Biochemist: The target is a DUF427 domain-containing protein: MSAQDTEPRITTQAVSETVSVSADTRLIANTRRAVLLNERGYRPKLYVPRGDVAAGALIESDTRTHCPYKGDARYFHVVAGDRTYTDAAWSYDEPLADVATIAGLIAFDHPAIRVDQQR

The starting design is a 79-residue minibinder: MIVKTFEIEVDGKKYEIEMFIQEGDYGPIANFEFDEVKTFKKIAKYLKKNGLKNTRLDKNGIKKFFKLIKKKYKIKEIS

The predicted pose of the binder on its target:
């Protein structure tokens, strides 16, 4: 059994710093209650409470993916102003037990969207 | 990352679509930015009806996207 088999592949931690999500100058989300998810081999992801995402910013997408370590993700298109950023957000509504802390939270990833963590 | 900009004509009006191509774990992945949400919804409905539900597209999905778009819409690359 290798050392990688016994170490957690995914860790999460609460983030008390302000996290903001924006496209250009348009604010999409702002929170002091984010969860930072670290996964081996990938850049960290910040998960944001859905209640801290701007009303109307999420359009449900038909895109689905599966992660063997997190579960099934459903995707959202992000709307900011009149612009739409396709499949720029996702949520694990029923994540695997080891990552239950991200249940229902929203993560963002799109080349035109910035996620900033500030003191 | 590669960014391509397209002009698409929908109901007699012209709109912009930006396509962002990044390297994913299994080849290139495309994401999009549409400059008008109602136009996006109309195009997405057409694509879904014709078998393309996802808008996070791998190489084959990119080919299918343009094949379907060109059947219904005038589209041209402008940068």
């Amino acid at each position: 059994m290798s050392a990688q088999d016994t170490e957690p592949r995914i860790t999460t931690q609460a983030v008390s710093e302000t996290v903001s999500v924006s496209a250009d100058t348009r604010l999409i989300a702002n929170t002091r209650r984010a969860v930072l998810l670290n996964e081996r081999g990938y850049r960290p992801k910040l998960y944001v409470p859905r209640g801290d995402v701007a009303a109307g910013a999420l359009i449900e997408s038909d895109t689905r993916t599966h992660c063997p370590y997190k579960g099934d993700a459903r995707y959202f298109h992000v709307v900011a102003g009149d612009r739409t950023y396709t499949d720029a957000a996702w949520s694990y509504d029923e994540p695997l037990a080891d990552v239950a802390t991200i249940a229902g939270l929203i993560a963002f990833d799109h080349p035109a969207i910035r996620v900033d963590q500030q003191r | 990352m590669i960014v391509k900009t397209f002009e698409i004509e929908v109901d007699g009006k012209k709109y912009e679509i930006e396509m962002f191509i990044q390297e994913g774990d299994y080849g290139p992945i495309a994401n999009f930015e549409f400059d008008e949400v109602k136009t996006f919804k109309k195009i997405a409905k057409y694509l879904k009806k014709n078998g393309l539900k996802n808008t996070r597209l791998d190489k084959n999905g990119i080919k299918k996207f343009f094949k379907l778009i060109k059947k219904k819409y005038k589209i041209k690359e402008i940068s």

Where do they meet?

Structural biologist: The binder's third strand pairs with the target around Thr84 and Thr86. Its first helix and the following loop cover target Asp62, Thr63, His77 and Asp87, while its second strand rests against target His110 and Pro111. All structures and binding effects here are computed, not measured.

Biochemist: What does F40K do in the first helix?

Structural biologist: Predicted affinity falls sharply. Binder Phe40 lies against target His77, Thr84 and Thr86, and with lysine no reliable complex is predicted. A flexible, charged chain probably replaces that broad ring poorly.

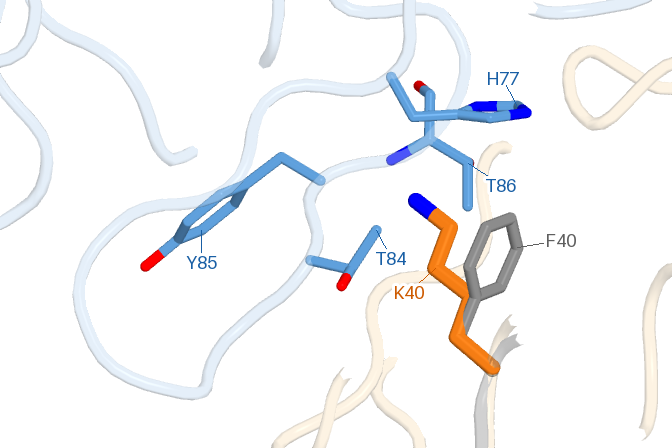
F40K overlaid on the earlier pose, with the old side chain gray, the new one orange, and target His77, Thr84, Tyr85 and Thr86 blue. The close-ups each come from a single predicted structure, whose polar contacts are dashed; the text counts only contacts that most of the models share.

Biochemist: And N31K, in the third strand?

Structural biologist: Predicted affinity rises greatly. Binder Asn31 hydrogen-bonds to the backbone of target Thr86; lysine bonds to the backbone of target Asp109 instead, still touching His110. Its reach and positive charge may suit this acidic neighborhood, though contacts also shift elsewhere. This becomes the best design so far.

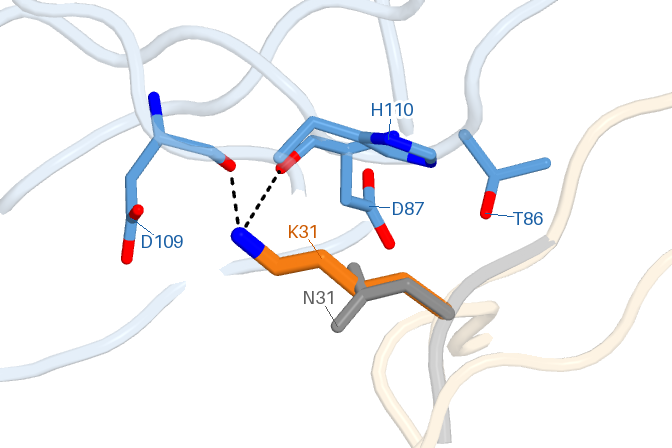
N31K beside target Thr86, Asp87, Asp109 and His110.

Biochemist: With Lys31 kept, what about F34S?

Structural biologist: It is predicted to be very harmful. Binder Phe34, in the third strand, pairs its backbone with target Thr84 and leans on Thr86. The serine design has no dependable placement. Serine could make the same backbone bond, so the missing ring is the likelier cause.

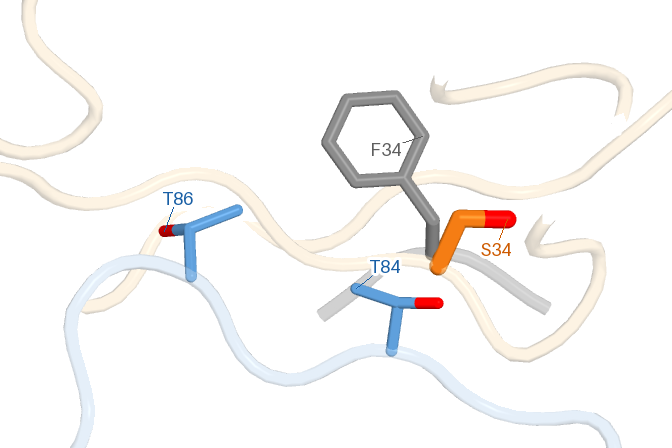
F34S overlaid on the earlier pose, with target Thr84 and Thr86.

Biochemist: How does E33D fare next door?

Structural biologist: Predicted affinity falls steeply. Binder Glu33 forms a salt bridge with target Arg83 and lies against Tyr85, whereas aspartate leaves the docking uncertain. Being a carbon shorter, it may hold the same charge in an unsuitable place.

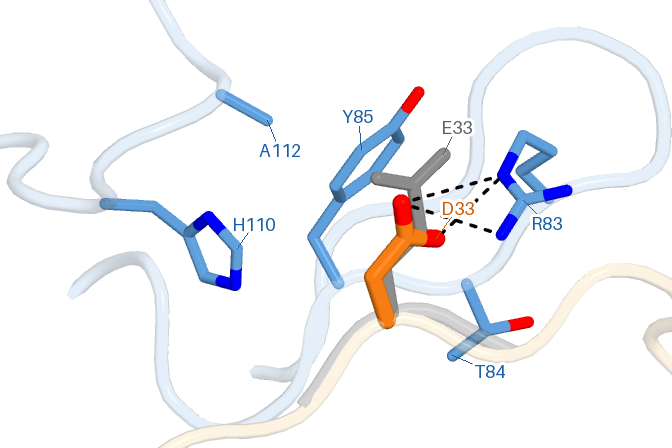
E33D near target Arg83, Thr84 and Tyr85.

Biochemist: What happens with F40R?

Structural biologist: This is predicted to be strongly harmful. The phenyl ring's packing against target His77, Thr84 and Thr86 gives way to no convincing arrangement. Arginine has a flat end, but like lysine it brings a charge that is probably costly to bury.

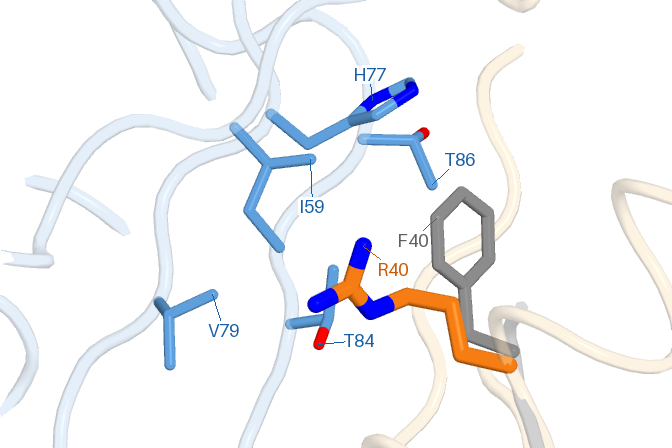
F40R overlaid on the earlier pose, among target Ile59, His77, Val79, Thr84 and Thr86.

Biochemist: And K31G?

Structural biologist: There is a large fall in predicted affinity. Glycine has no side chain to reach target Asp109 or His110 as lysine does, and the binder's position becomes unclear. Its flexibility may also loosen the pairing strand.

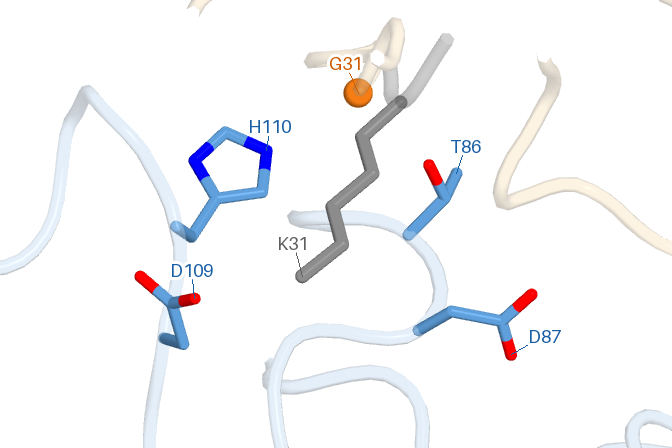
K31G beside target Thr86, Asp87, Asp109 and His110.

Biochemist: What about F34V, D35F and K48M together?

Structural biologist: Predicted affinity falls a long way, and no trustworthy complex emerges. The binder gives up a ring against target Thr86 and its first helix's salt bridge to target Asp62, while adding a greasy loop residue near target Asp82 and Arg83. The effects cannot be separated.

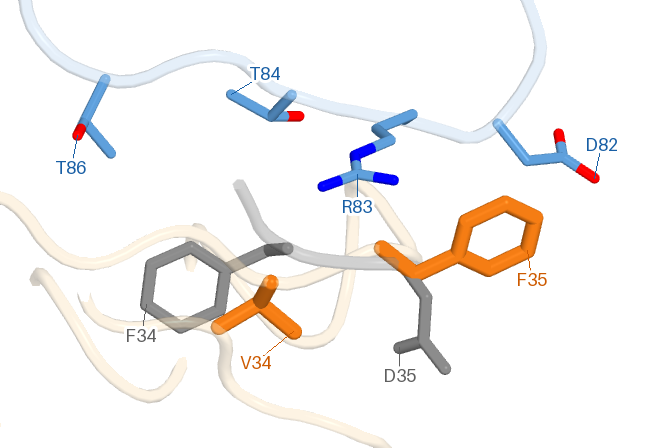
F34V and D35F with target Asp82, Arg83, Thr84 and Thr86.

Biochemist: And D35S alone?

Structural biologist: It is predicted to be helpful. Both aspartate and serine only graze target Asp82 and Arg83, so the contacts don't explain the gain. Less repulsion from Asp82 is one possibility. The best design so far now carries N31K and D35S.

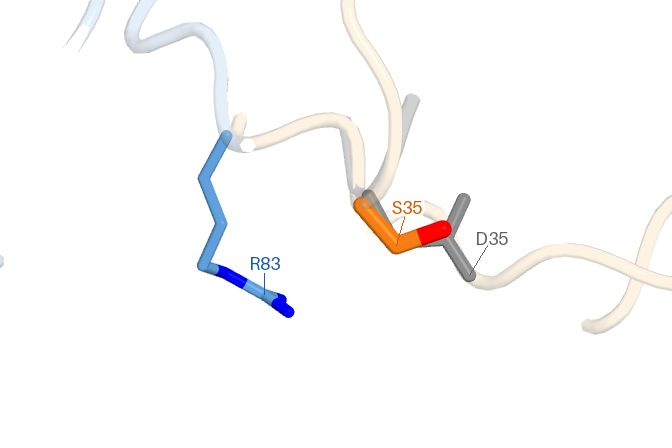
D35S near target Arg83.

Biochemist: How do D25N, F40L and N54S do?

Structural biologist: Together they are predicted to be very harmful. Beforehand, binder loop residue Asp25 hydrogen-bonds to target Tyr42, binder Phe40 covers its usual patch, and binder Asn54 brushes target Asp62 and Thr63. Afterward the docking is unreliable. Leucine may cover the patch less well, but that edit is not isolated.

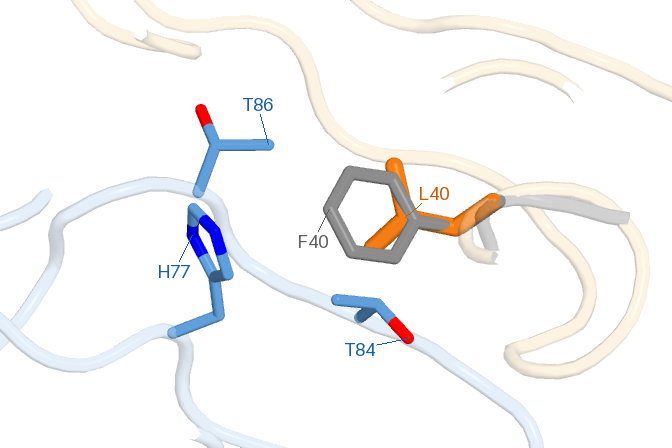
F40L overlaid on the earlier pose, with target His77, Thr84 and Thr86.

Biochemist: What does F40Y do?

Structural biologist: Predicted affinity falls sharply. Tyrosine keeps the packing against target His77, Thr84 and Thr86 and adds a hydrogen bond to His77, while binder Asp25 loses its bond to target Tyr42. These contacts hardly explain so large a loss; perhaps the hydroxyl costs more to accommodate than its bond repays.

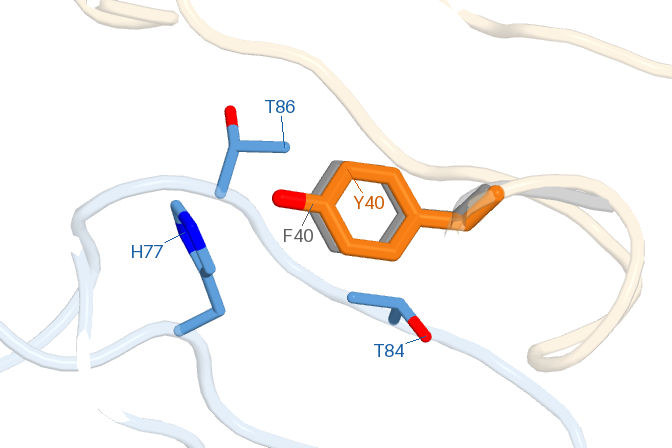
F40Y against target His77, Thr84 and Thr86.

Biochemist: And F32S with V37K and K48H?

Structural biologist: The combination is predicted to be severely harmful. Binder Phe32 rests on target Thr86 and bonds through its backbone to Thr86 and His110. In the first helix, Val37 touches target Val79 and bonds to the Asp82 backbone, while binder Lys48 pairs with target Asp62. The edited binder finds no settled position, and lost packing or lost charge could each contribute.

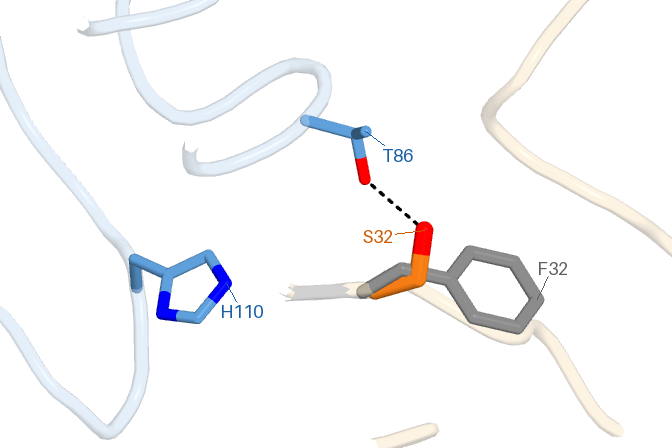
F32S beside target Thr86 and His110.

Biochemist: What about Q22T, E36N and T55L?

Structural biologist: Predicted affinity rises. In the binder's loops, Leu55 gives up threonine's side-chain bond to target Asp87 but touches Thr86 as well as His77, and its backbone bonds to Thr86 and Asp87. Binder Asn36 makes a backbone bond with target Asp82, which glutamate only skims. In the second strand, Thr22 largely loses contact with target Pro111, and binder Lys31 gains a salt bridge to target Asp109. Better packing and less repulsion are plausible, though no single edit can take the credit. All three join the best design so far.

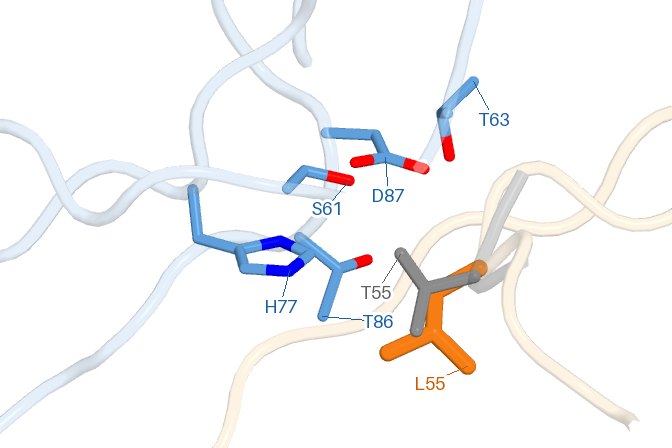
T55L among target Ser61, Thr63, His77, Thr86 and Asp87.

Biochemist: How do E33S, F40N and N54E fare?

Structural biologist: Predicted affinity falls heavily. Binder Asn40 hydrogen-bonds to target Thr86 but leaves His77, and binder Phe32 and Phe34 stop packing against that threonine. Binder Ser33 trades the salt bridge to target Arg83 for hydrogen bonds, and binder Glu54 slips off target Thr63. The loosening around target Thr86 may matter most.

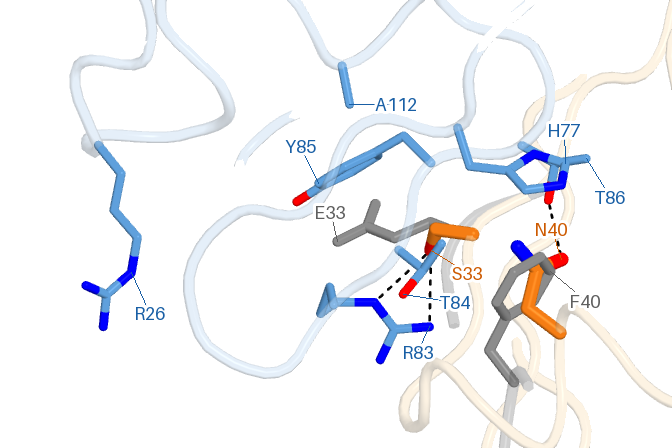
E33S and F40N with target His77, Arg83, Thr84, Tyr85 and Thr86.

Biochemist: And E33S with K31F and V37E?

Structural biologist: That set is predicted to be harmless, with no clear gain. Binder Phe31 loses lysine's bonds to target Asp109 but lies across His110 and Pro111. Binder Ser33 again hydrogen-bonds to target Arg83, while binder Glu16 and Glu18 take over the salt bridging. Binder Glu37 touches target Ile59 and Val79 but loses valine's backbone bond to Asp82. These exchanges may balance, and the edits are not kept.

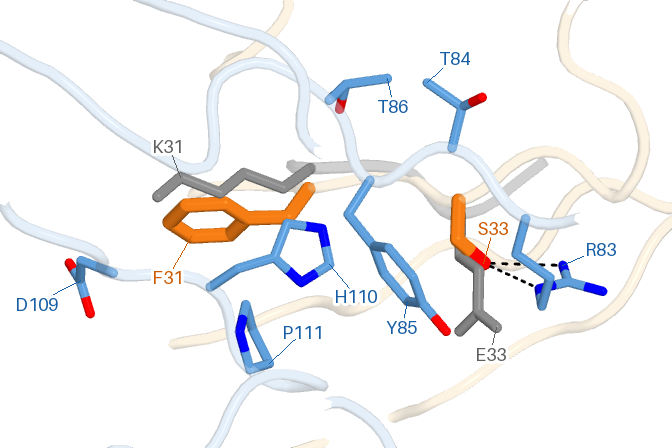
E33S and K31F with target Arg83, Tyr85, Asp109, His110 and Pro111.

Biochemist: What does K59P do in the second helix?

Structural biologist: Predicted affinity is essentially unchanged. Neither residue makes lasting contact with the target, which probably explains it. The binder keeps Lys59.

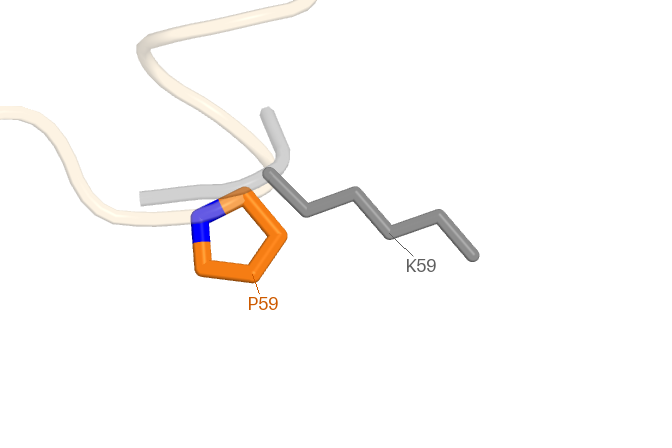
K59P, with no target residue close enough to draw.

Biochemist: And F34N?

Structural biologist: It is predicted to be highly harmful. Phenylalanine's backbone pairing with target Thr84 and packing against Thr86 are replaced by no credible docking. As with serine, a small polar group seems unable to stand in for the ring.

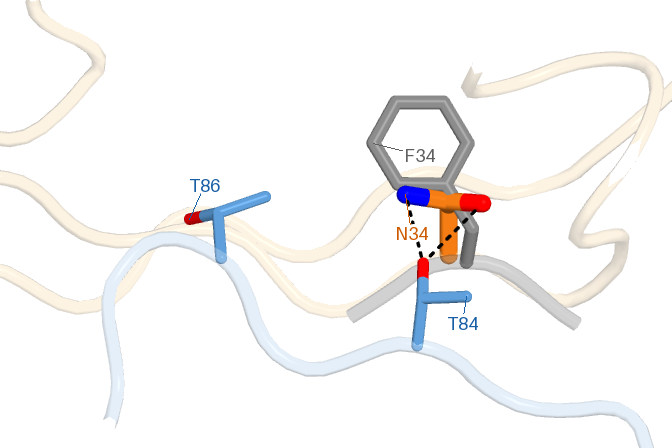
F34N beside target Thr84 and Thr86.

Biochemist: Which design is best overall?

Structural biologist: The one with Q22T, N31K, D35S, E36N and T55L. Its interface is confidently modelled, and its predicted affinity is far above the start's. Its sequence is: MIVKTFEIEVDGKKYEIEMFITEGDYGPIAKFEFSNVKTFKKIAKYLKKNGLKNLRLDKNGIKKFFKLIKKKYKIKEIS

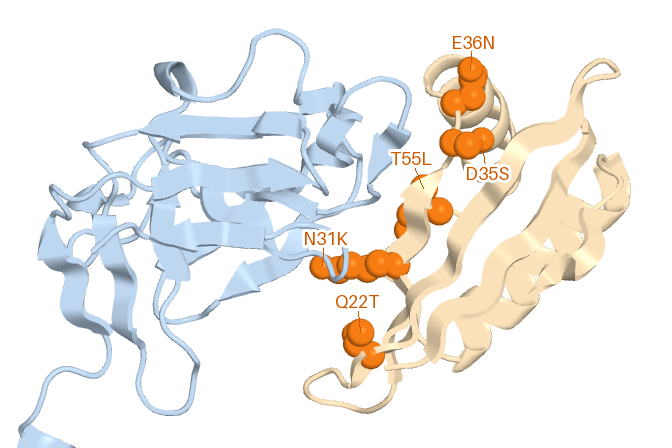
The final complex, target pale blue and binder pale orange, with side chains that differ from the start as orange spheres.

Biochemist: So what does this target want from a binder?

Structural biologist: The predictions favor a strand paired with target Thr84 and Thr86, surrounded by nonpolar packing. That means phenylalanine at binder positions 34 and 40, and probably Phe32 and Leu55, whose evidence comes only from combined edits.

At binder position 31 they favor a large side chain against target His110: lysine reaching Asp109, though phenylalanine is tolerated in one combination. Target Arg83 appears to want an acidic partner, either binder Glu33 or nearby glutamates when position 33 is serine. Near target Asp82, neutral polar residues are favored at binder position 35 and possibly 36.

In the binder, the predictions argue against glycine at 31, aspartate at 33, small polar residues at 34, and a positive charge or even an added hydroxyl at 40.